# Designing an antibody Fv against a DinB-like domain-containing protein from Deinococcus

Target sequence (residues cited without a prefix): MLYPDGMTHAERLAQSFLAHRTALTTLLSEIPEESATHAPWDGAMTFISLGDHLDASSRGILAALGGQAPSRDVVPSQTLQEARMRLQDSGQQVTAALTALSDEDFARVVPAFGGRQMPVSQLAELLTAHEAHHKGQMWLMARQVGVKPPFFMSM

Starting Fv (heavy chain H: and light chain L:, each numbered sequentially): VH: EVQLQQSGAELVRPGSSVKISCKGSGYTSDESSINWVKQRPGQGLEWIGQIFDGFGLINYNGKFKGKATLTADKSSSTAYMQLSSLTSEDSAVYFCASPAGPFSLDFEFWGQGTSVTVSS VL: DIVLTQSPASLTVSLGQRATISCRASESIPGVGYNLVHWYQQKPGQPPKLLIYRASYLESGIPARFSGSGSRTDFTLTINPVEADDVATYYCQQTTFLPLTFGGGTKLEIK

The two are predicted to dock like this:
């Protein structure tokens, strides 16, 4: 069924994820490369490693979303620009995978988190929540390096 | 890179308890489960259970309910497994293992193993 | 519980030949895109090492002579060509249903 604005459930979930991913990549384009390795405390992830983490995490669920899981032959990003480009690519692939799912596909129960069973729709919501969680962390880190972050979602 | 470092070998008496640790390093330990696997000498692998500290959730293989207790200490990135009421059947190598990230389901990372020997 | 039956239990091959290891599940593992059967190599005194995840995807750093295939109840690990370093025990694992389960293992030896 469609939402009142004529969008499918799949389109809504994809748009929700993309709104966060797009704002995130916009922020990373505004962080100077000399701040790329800033971490908010000892042992925390940097802008680069957080970018790589979100890229790898989103690619990790592509097969559960009906897409094809990518190769794991990926070395750490050397620059913020490299991490940002990876995030744009994985964002496009995840969005495509989400929009390809039917309402029946979203209702299907699949294993997640070490075999815990959940609907595909819930897994998609958890992916978006994970993106927003770390995006909020990056918004704080931007302030720590003297950058005013953009609006927190792309509309 | 993710590393899982386990505590050392244990020689224990029947009827006692033992607590094994698995310390994670790298950024994925907070967002991934820690799984425990038993291997008796010359035998195969048996999943004991998993702990999702971030979700406050623990799943046990029913065969190990009452035998194994899984806990974690977030501040030290350390997971623990306590084995109680030890018998010779509990003599084994115990591994901890983890997926690469919150949405992975295979065991990409493994600890080195902890040998437990139950001897009178 | 899902029982994974590996065959053969022991396999002896010549260097340079193909080795094929079977893993059969007692219940169907959900179809294409969800083949949550993984393959591990274990050498004596070492932890298991991931080779193949999701039936057919090669783990980082694993040589291309290892490959996996299969769906539903029947899964296969292929080593071609077999090298001396491949002497080990191989396990399949399913992560679709709790409890997570491993196959009984297949010992690979070289003539």

All structures and binding outcomes described here were computational predictions, not measurements.

## Round 1: H:P102I

H:P102I replaced a CDR-H3 proline that lay against target F113. Predicted affinity increased, and the variant became the incumbent, the best design so far. The isoleucine kept F113 and also reached helical L126, probably filling this hydrophobic site more fully. Nearby, H:F103 lost contact with F113 and H130, and H:N59 replaced H:Q50 in hydrogen bonding to the G114 backbone.

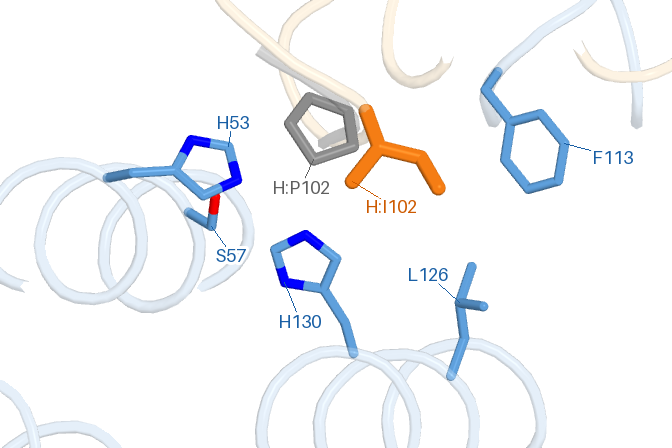
H:P102I near F113 and L126, with the old side chain gray, the new one orange and target residues blue. Throughout, dashed lines are the polar contacts of just the one model drawn; only those that persist from model to model count as bonds in the text.

## Round 2: H:S104D and L:I29Y

H:S104D altered a CDR-H3 serine that grazed R72, while L:I29Y altered a CDR-L1 residue without stable target contacts. The pair was predicted to bind better and was carried forward. H:D104 formed a salt bridge with R72, whereas L:Y29 made no lasting contact. Charge pairing was the likelier explanation, although neither mutation was tested alone.

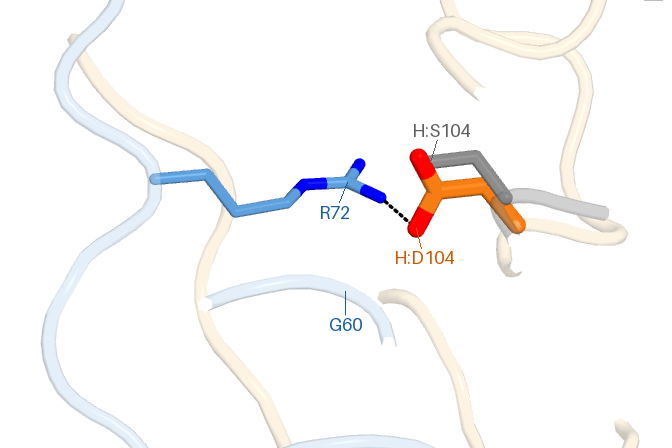
H:S104D with target G60 and R72.

## Round 3: H:F55Y, L:V32L, L:Y53L and L:Y57R

H:F55Y changed a CDR-H2 contact with F113, L:V32L a marginal CDR-L1 contact with R108–V110, and L:Y53L a framework contact with R72. L:Y57R replaced a CDR-L2 tyrosine touching A63, A69 and the G67 backbone.

Predicted affinity was lower, so the incumbent stood. L:L32 met R108 and L:L53 retained R72, but H:Y55 left F113, and L:R57 traded A63 and G67 for backbone hydrogen bonds to A69 and P70. Lost aromatic packing may have outweighed the gains.

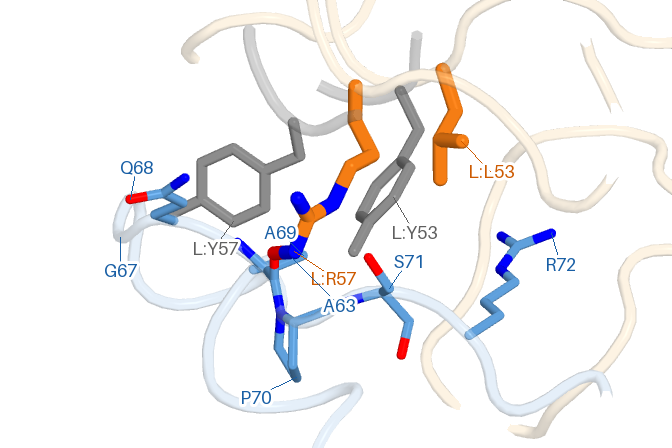
L:Y57R and L:Y53L with target A63, G67, A69, P70 and R72.

## Round 4: H:F52R, H:I102E, H:L105P and L:Y53M

This round combined H:F52R (previously against F113), H:I102E (F113 and L126), H:L105P (P111 and A112) and L:Y53M (R72). Predicted affinity decreased sharply, and the set was discarded. No reliable binding geometry emerged. Charges beside F113 and a proline constraining CDR-H3 were plausible but inseparable causes.

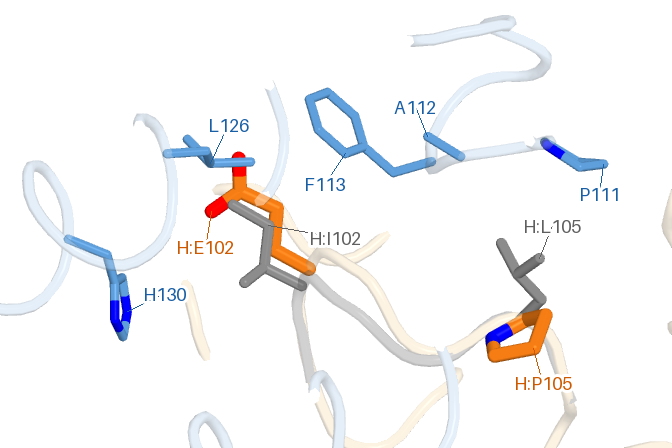
H:I102E and H:L105P laid onto the earlier pose, near P111, A112, F113 and L126.

## Round 5: H:E31F, H:N59L, H:L105G and L:Y57T

H:E31F replaced a CDR-H1 glutamate hydrogen bonded to the target histidines H53, H130 and H134. It was joined by H:N59L (previously bonded to G114), H:L105G (against P111 and A112) and L:Y57T (A63, G67 and A69).

The combination was predicted to be strongly deleterious and was dropped. The model could not place this Fv with confidence, perhaps because hydrogen bonding and packing groups were removed together.

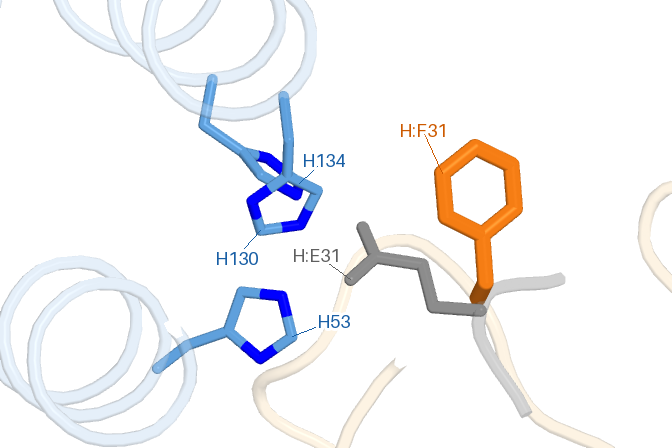
H:E31F laid onto the earlier pose, near target H53, H130 and H134.

## Round 6: L:V32I and L:Y34D

In CDR-L1, L:V32I enlarged the valine that skimmed R108–V110, and L:Y34D replaced a tyrosine resting on V110. Predicted affinity was higher, making this the incumbent.

L:I32 packed against D105, V110 and V120, and its backbone, like that of L:P30, hydrogen bonded to R108. L:D34 had no persistent partner. The loop appeared better seated, whether through the longer branched side chain, removal of the tyrosine, or both.

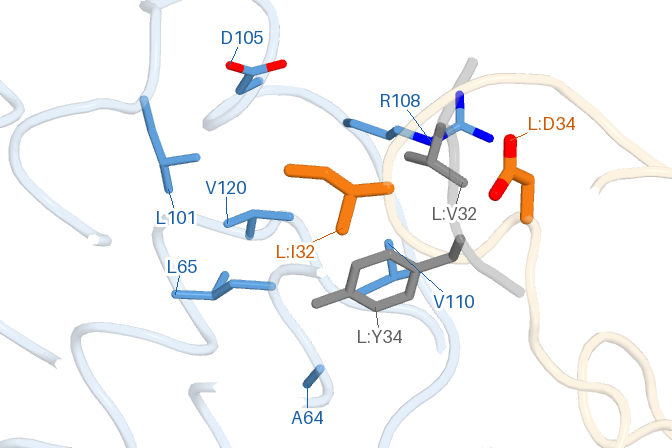
L:V32I and L:Y34D near D105, R108, V110 and V120, with the old binder laid onto the new pose.

## Round 7: H:I102W, L:Y29W, L:S60Y and L:T95W

Aromatic side chains were introduced by H:I102W (previously against F113 and L126), L:Y29W (by now against R108), L:S60Y (bonded to the R72 backbone) and L:T95W (grazing P111). The variant was predicted to bind worse and was not kept.

H:W102 added H130, L:W29 spread over V109–P111 and Q117, L:Y60 lay along R72–V75, and L:W95 remained marginal. However, H:F103 lost L126, so crowding may have offset the broader contact.

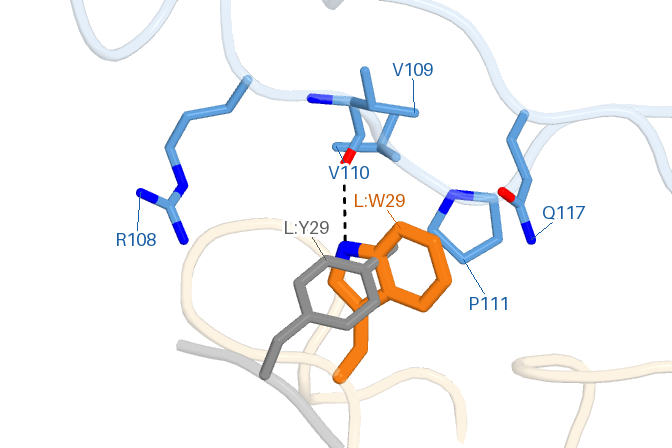
L:Y29W with target R108–P111 and Q117.

## Round 8: H:F103W and L:S60D

H:F103W enlarged the CDR-H3 residue lodged among helical S57, G60, I61, L123, L126 and L127. L:S60D replaced the CDR-L2 serine bonded to the R72 backbone. A large decrease in predicted affinity left the incumbent in place.

The tryptophan kept its neighbours, reached F113 and hydrogen bonded to S57, but H:I102 lost L126 and H:N59 lost G114. L:D60 sat beside the like-charged D73. Crowding, repulsion or both could have been responsible.

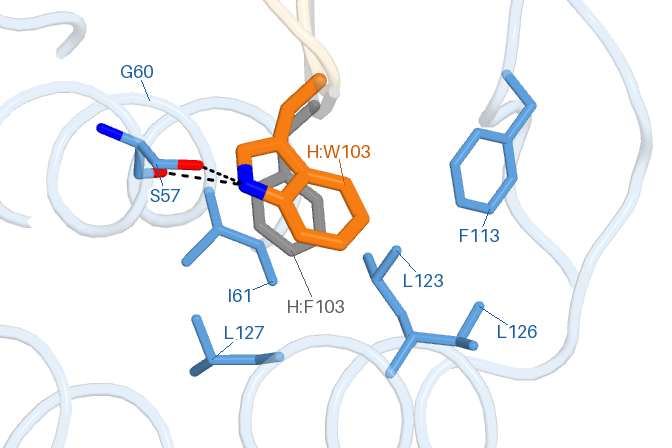
H:F103W among target S57, I61, F113, L123, L126 and L127.

## Round 9: H:S29Y and H:F52D

H:S29Y changed a CDR-H1 residue with no steady partner, and H:F52D a CDR-H2 ring touching F113. Together they were predicted to be neutral and were not adopted. H:Y29 remained unengaged, while H:D52 formed a salt bridge with R116 that may have compensated for the lost packing.

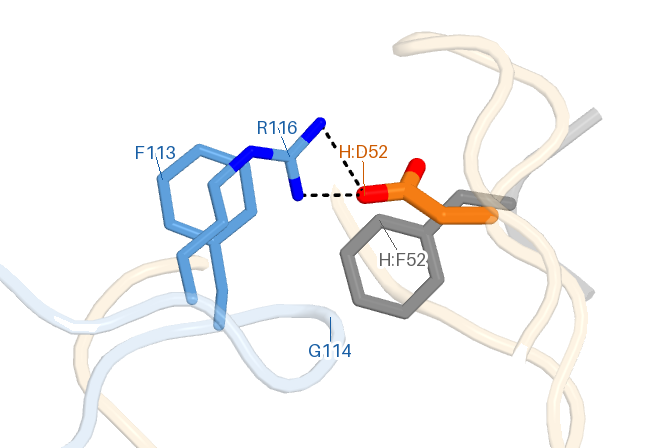
H:F52D with target F113, G114 and R116.

## Round 10: H:L57E

H:L57E replaced a CDR-H2 leucine lying against G114. Predicted affinity was essentially unchanged, and the leucine stayed. The glutamate paired with R116, apparently an even exchange of packing for a salt bridge.

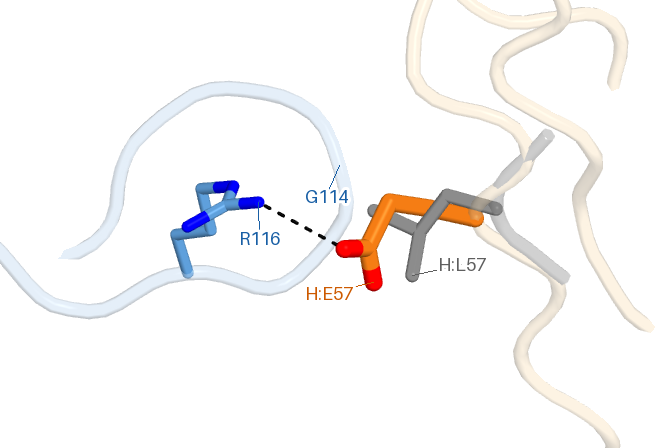
H:L57E with target G114 and R116.

## Round 11: H:E31H and H:F103H

H:E31H altered the partner of H53, H130 and H134, and H:F103H the ring seated between the target helices. The variant was predicted to bind far worse and was rejected. No trustworthy pose was obtained. Histidine probably substituted poorly for the carboxylate, the hydrophobic ring, or both.

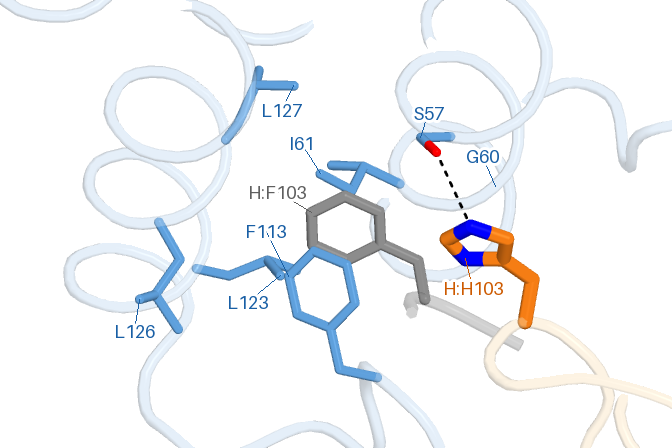
H:F103H with target S57, I61, L123, L126 and L127.

## Round 12: H:S29F, H:F107L, L:T95S and L:F97K

H:S29F, H:F107L in CDR-H3 and L:F97K in CDR-L3 changed residues lacking stable target contacts, while L:T95S changed one that brushed P111. The set was predicted to be beneficial and became the incumbent.

None of the new side chains engaged the target further, although L:S60 now touched R72 and D73 and hydrogen bonded to the latter. Direct contacts at the mutated sites did not explain the gain.

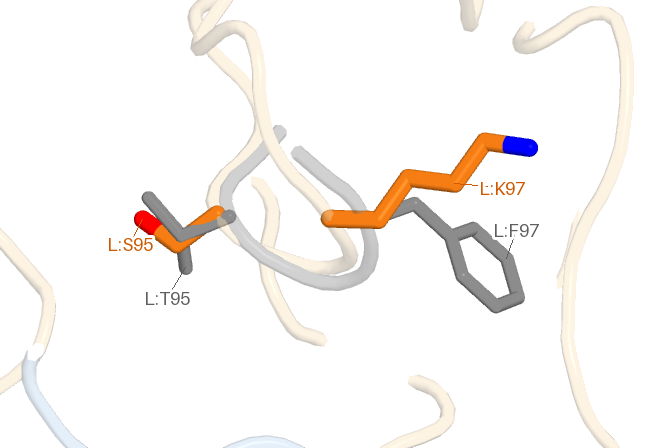
L:T95S and L:F97K, with no target residue close enough to be drawn.

## Round 13: L:G31D and L:R54K

L:G31D replaced a CDR-L1 glycine at the edge of R108, and L:R54K a CDR-L2 arginine lying across A63 and A64. Predicted affinity decreased, and neither was retained.

The L:D31 backbone bonded to R108, and L:K54 bonded to the A63 backbone but left A64. The pose also shifted, separating H:Y27 from M45 and H:F55 from R116, which may have cost more than the new bonds supplied.

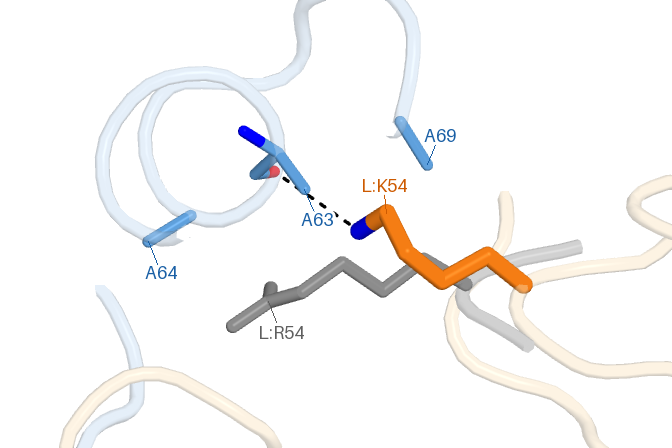
L:R54K with target A63, A64 and A69.

## Round 14: H:E108Y and L:S95A

H:E108Y replaced a CDR-H3 glutamate salt bridged to R72, and L:S95A the serine skirting P111. With predicted affinity lower, the incumbent remained. H:Y108 packed against V74 instead, while L:A95 stayed peripheral. Loss of the charge pair was the likelier cause.

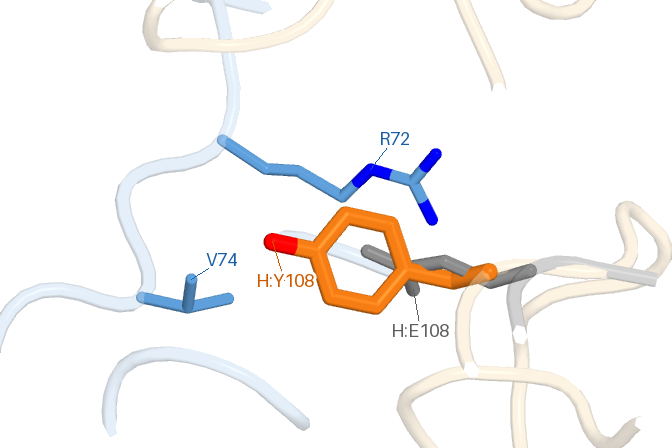
H:E108Y with target R72 and V74.

## Round 15: L:R54T and L:E59L

In CDR-L2, L:R54T shortened the residue covering A63 and A64, and L:E59L replaced another acidic partner of R72. Predicted affinity fell steeply, and both were discarded. L:T54 reached only A63, and L:L59 touched R72 and V74 without pairing charges. The missing salt bridge and reduced helix coverage may both have contributed.

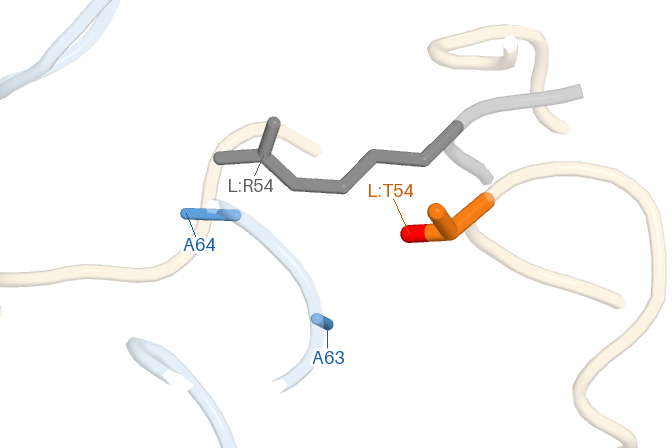
L:R54T with target A63 and A64.

## Round 16: H:E31R and H:N59Y

H:E31R reversed the charge facing the histidine cluster, and H:N59Y replaced the CDR-H2 asparagine bonded to the G114 backbone. Predicted affinity was much lower, so the incumbent was kept.

H:R31 held H53 but lost H130 and H134. H:Y59 merely brushed R116, although H:Q50 took over the G114 bond. That compensation suggested the disrupted histidine network mattered more.

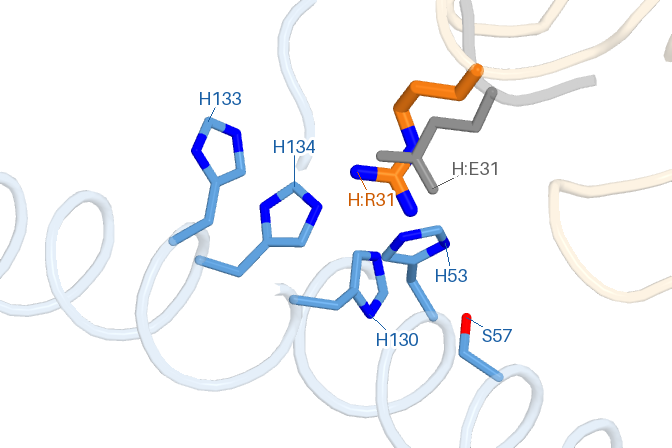
H:E31R with target H53, H130 and H134.

## The final design and the target's preferences

The best design came from round 12 and carried H:S29F, H:P102I, H:S104D, H:F107L, L:I29Y, L:V32I, L:Y34D, L:T95S and L:F97K. Its interface was modelled with confidence, and it was predicted to bind far better than the starting Fv.

Final sequence: VH: EVQLQQSGAELVRPGSSVKISCKGSGYTFDESSINWVKQRPGQGLEWIGQIFDGFGLINYNGKFKGKATLTADKSSSTAYMQLSSLTSEDSAVYFCASPAGIFDLDLEFWGQGTSVTVSS VL: DIVLTQSPASLTVSLGQRATISCRASESYPGIGDNLVHWYQQKPGQPPKLLIYRASYLESGIPARFSGSGSRTDFTLTINPVEADDVATYYCQQSTKLPLTFGGGTKLEIK

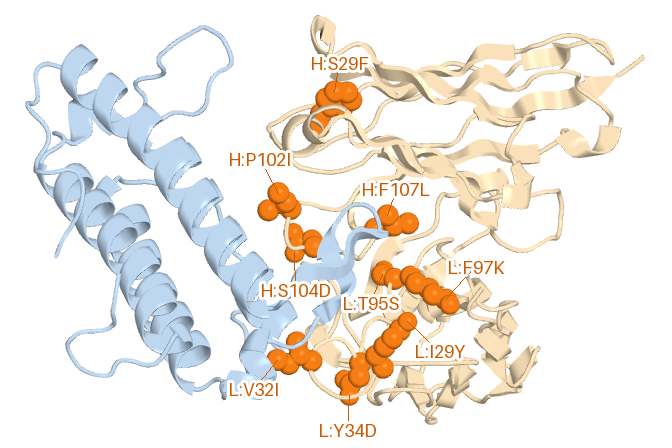
The final complex, with the target pale blue, the binder pale orange and side chains differing from the start as orange spheres.

The predictions favored hydrophobic side chains of fitting size: isoleucine at H:102 against F113 and L126, phenylalanine at H:103 between the helices, leucine at H:105 on P111 and A112, and isoleucine at L:32 against V110 and V120. They also favored carboxylates, with H:E31 facing the histidines and H:D104, H:D106, H:E108 and L:E59 around R72. L:R54 and L:Y57 covered the A63 region, while acids near R116 were tolerated without predicted gain.

Although most mutations were tested in groups, the predictions argued against replacing H:E31, removing acids from around R72, placing an acid beside D73, or introducing tryptophan or polar residues into the hydrophobic tip of CDR-H3.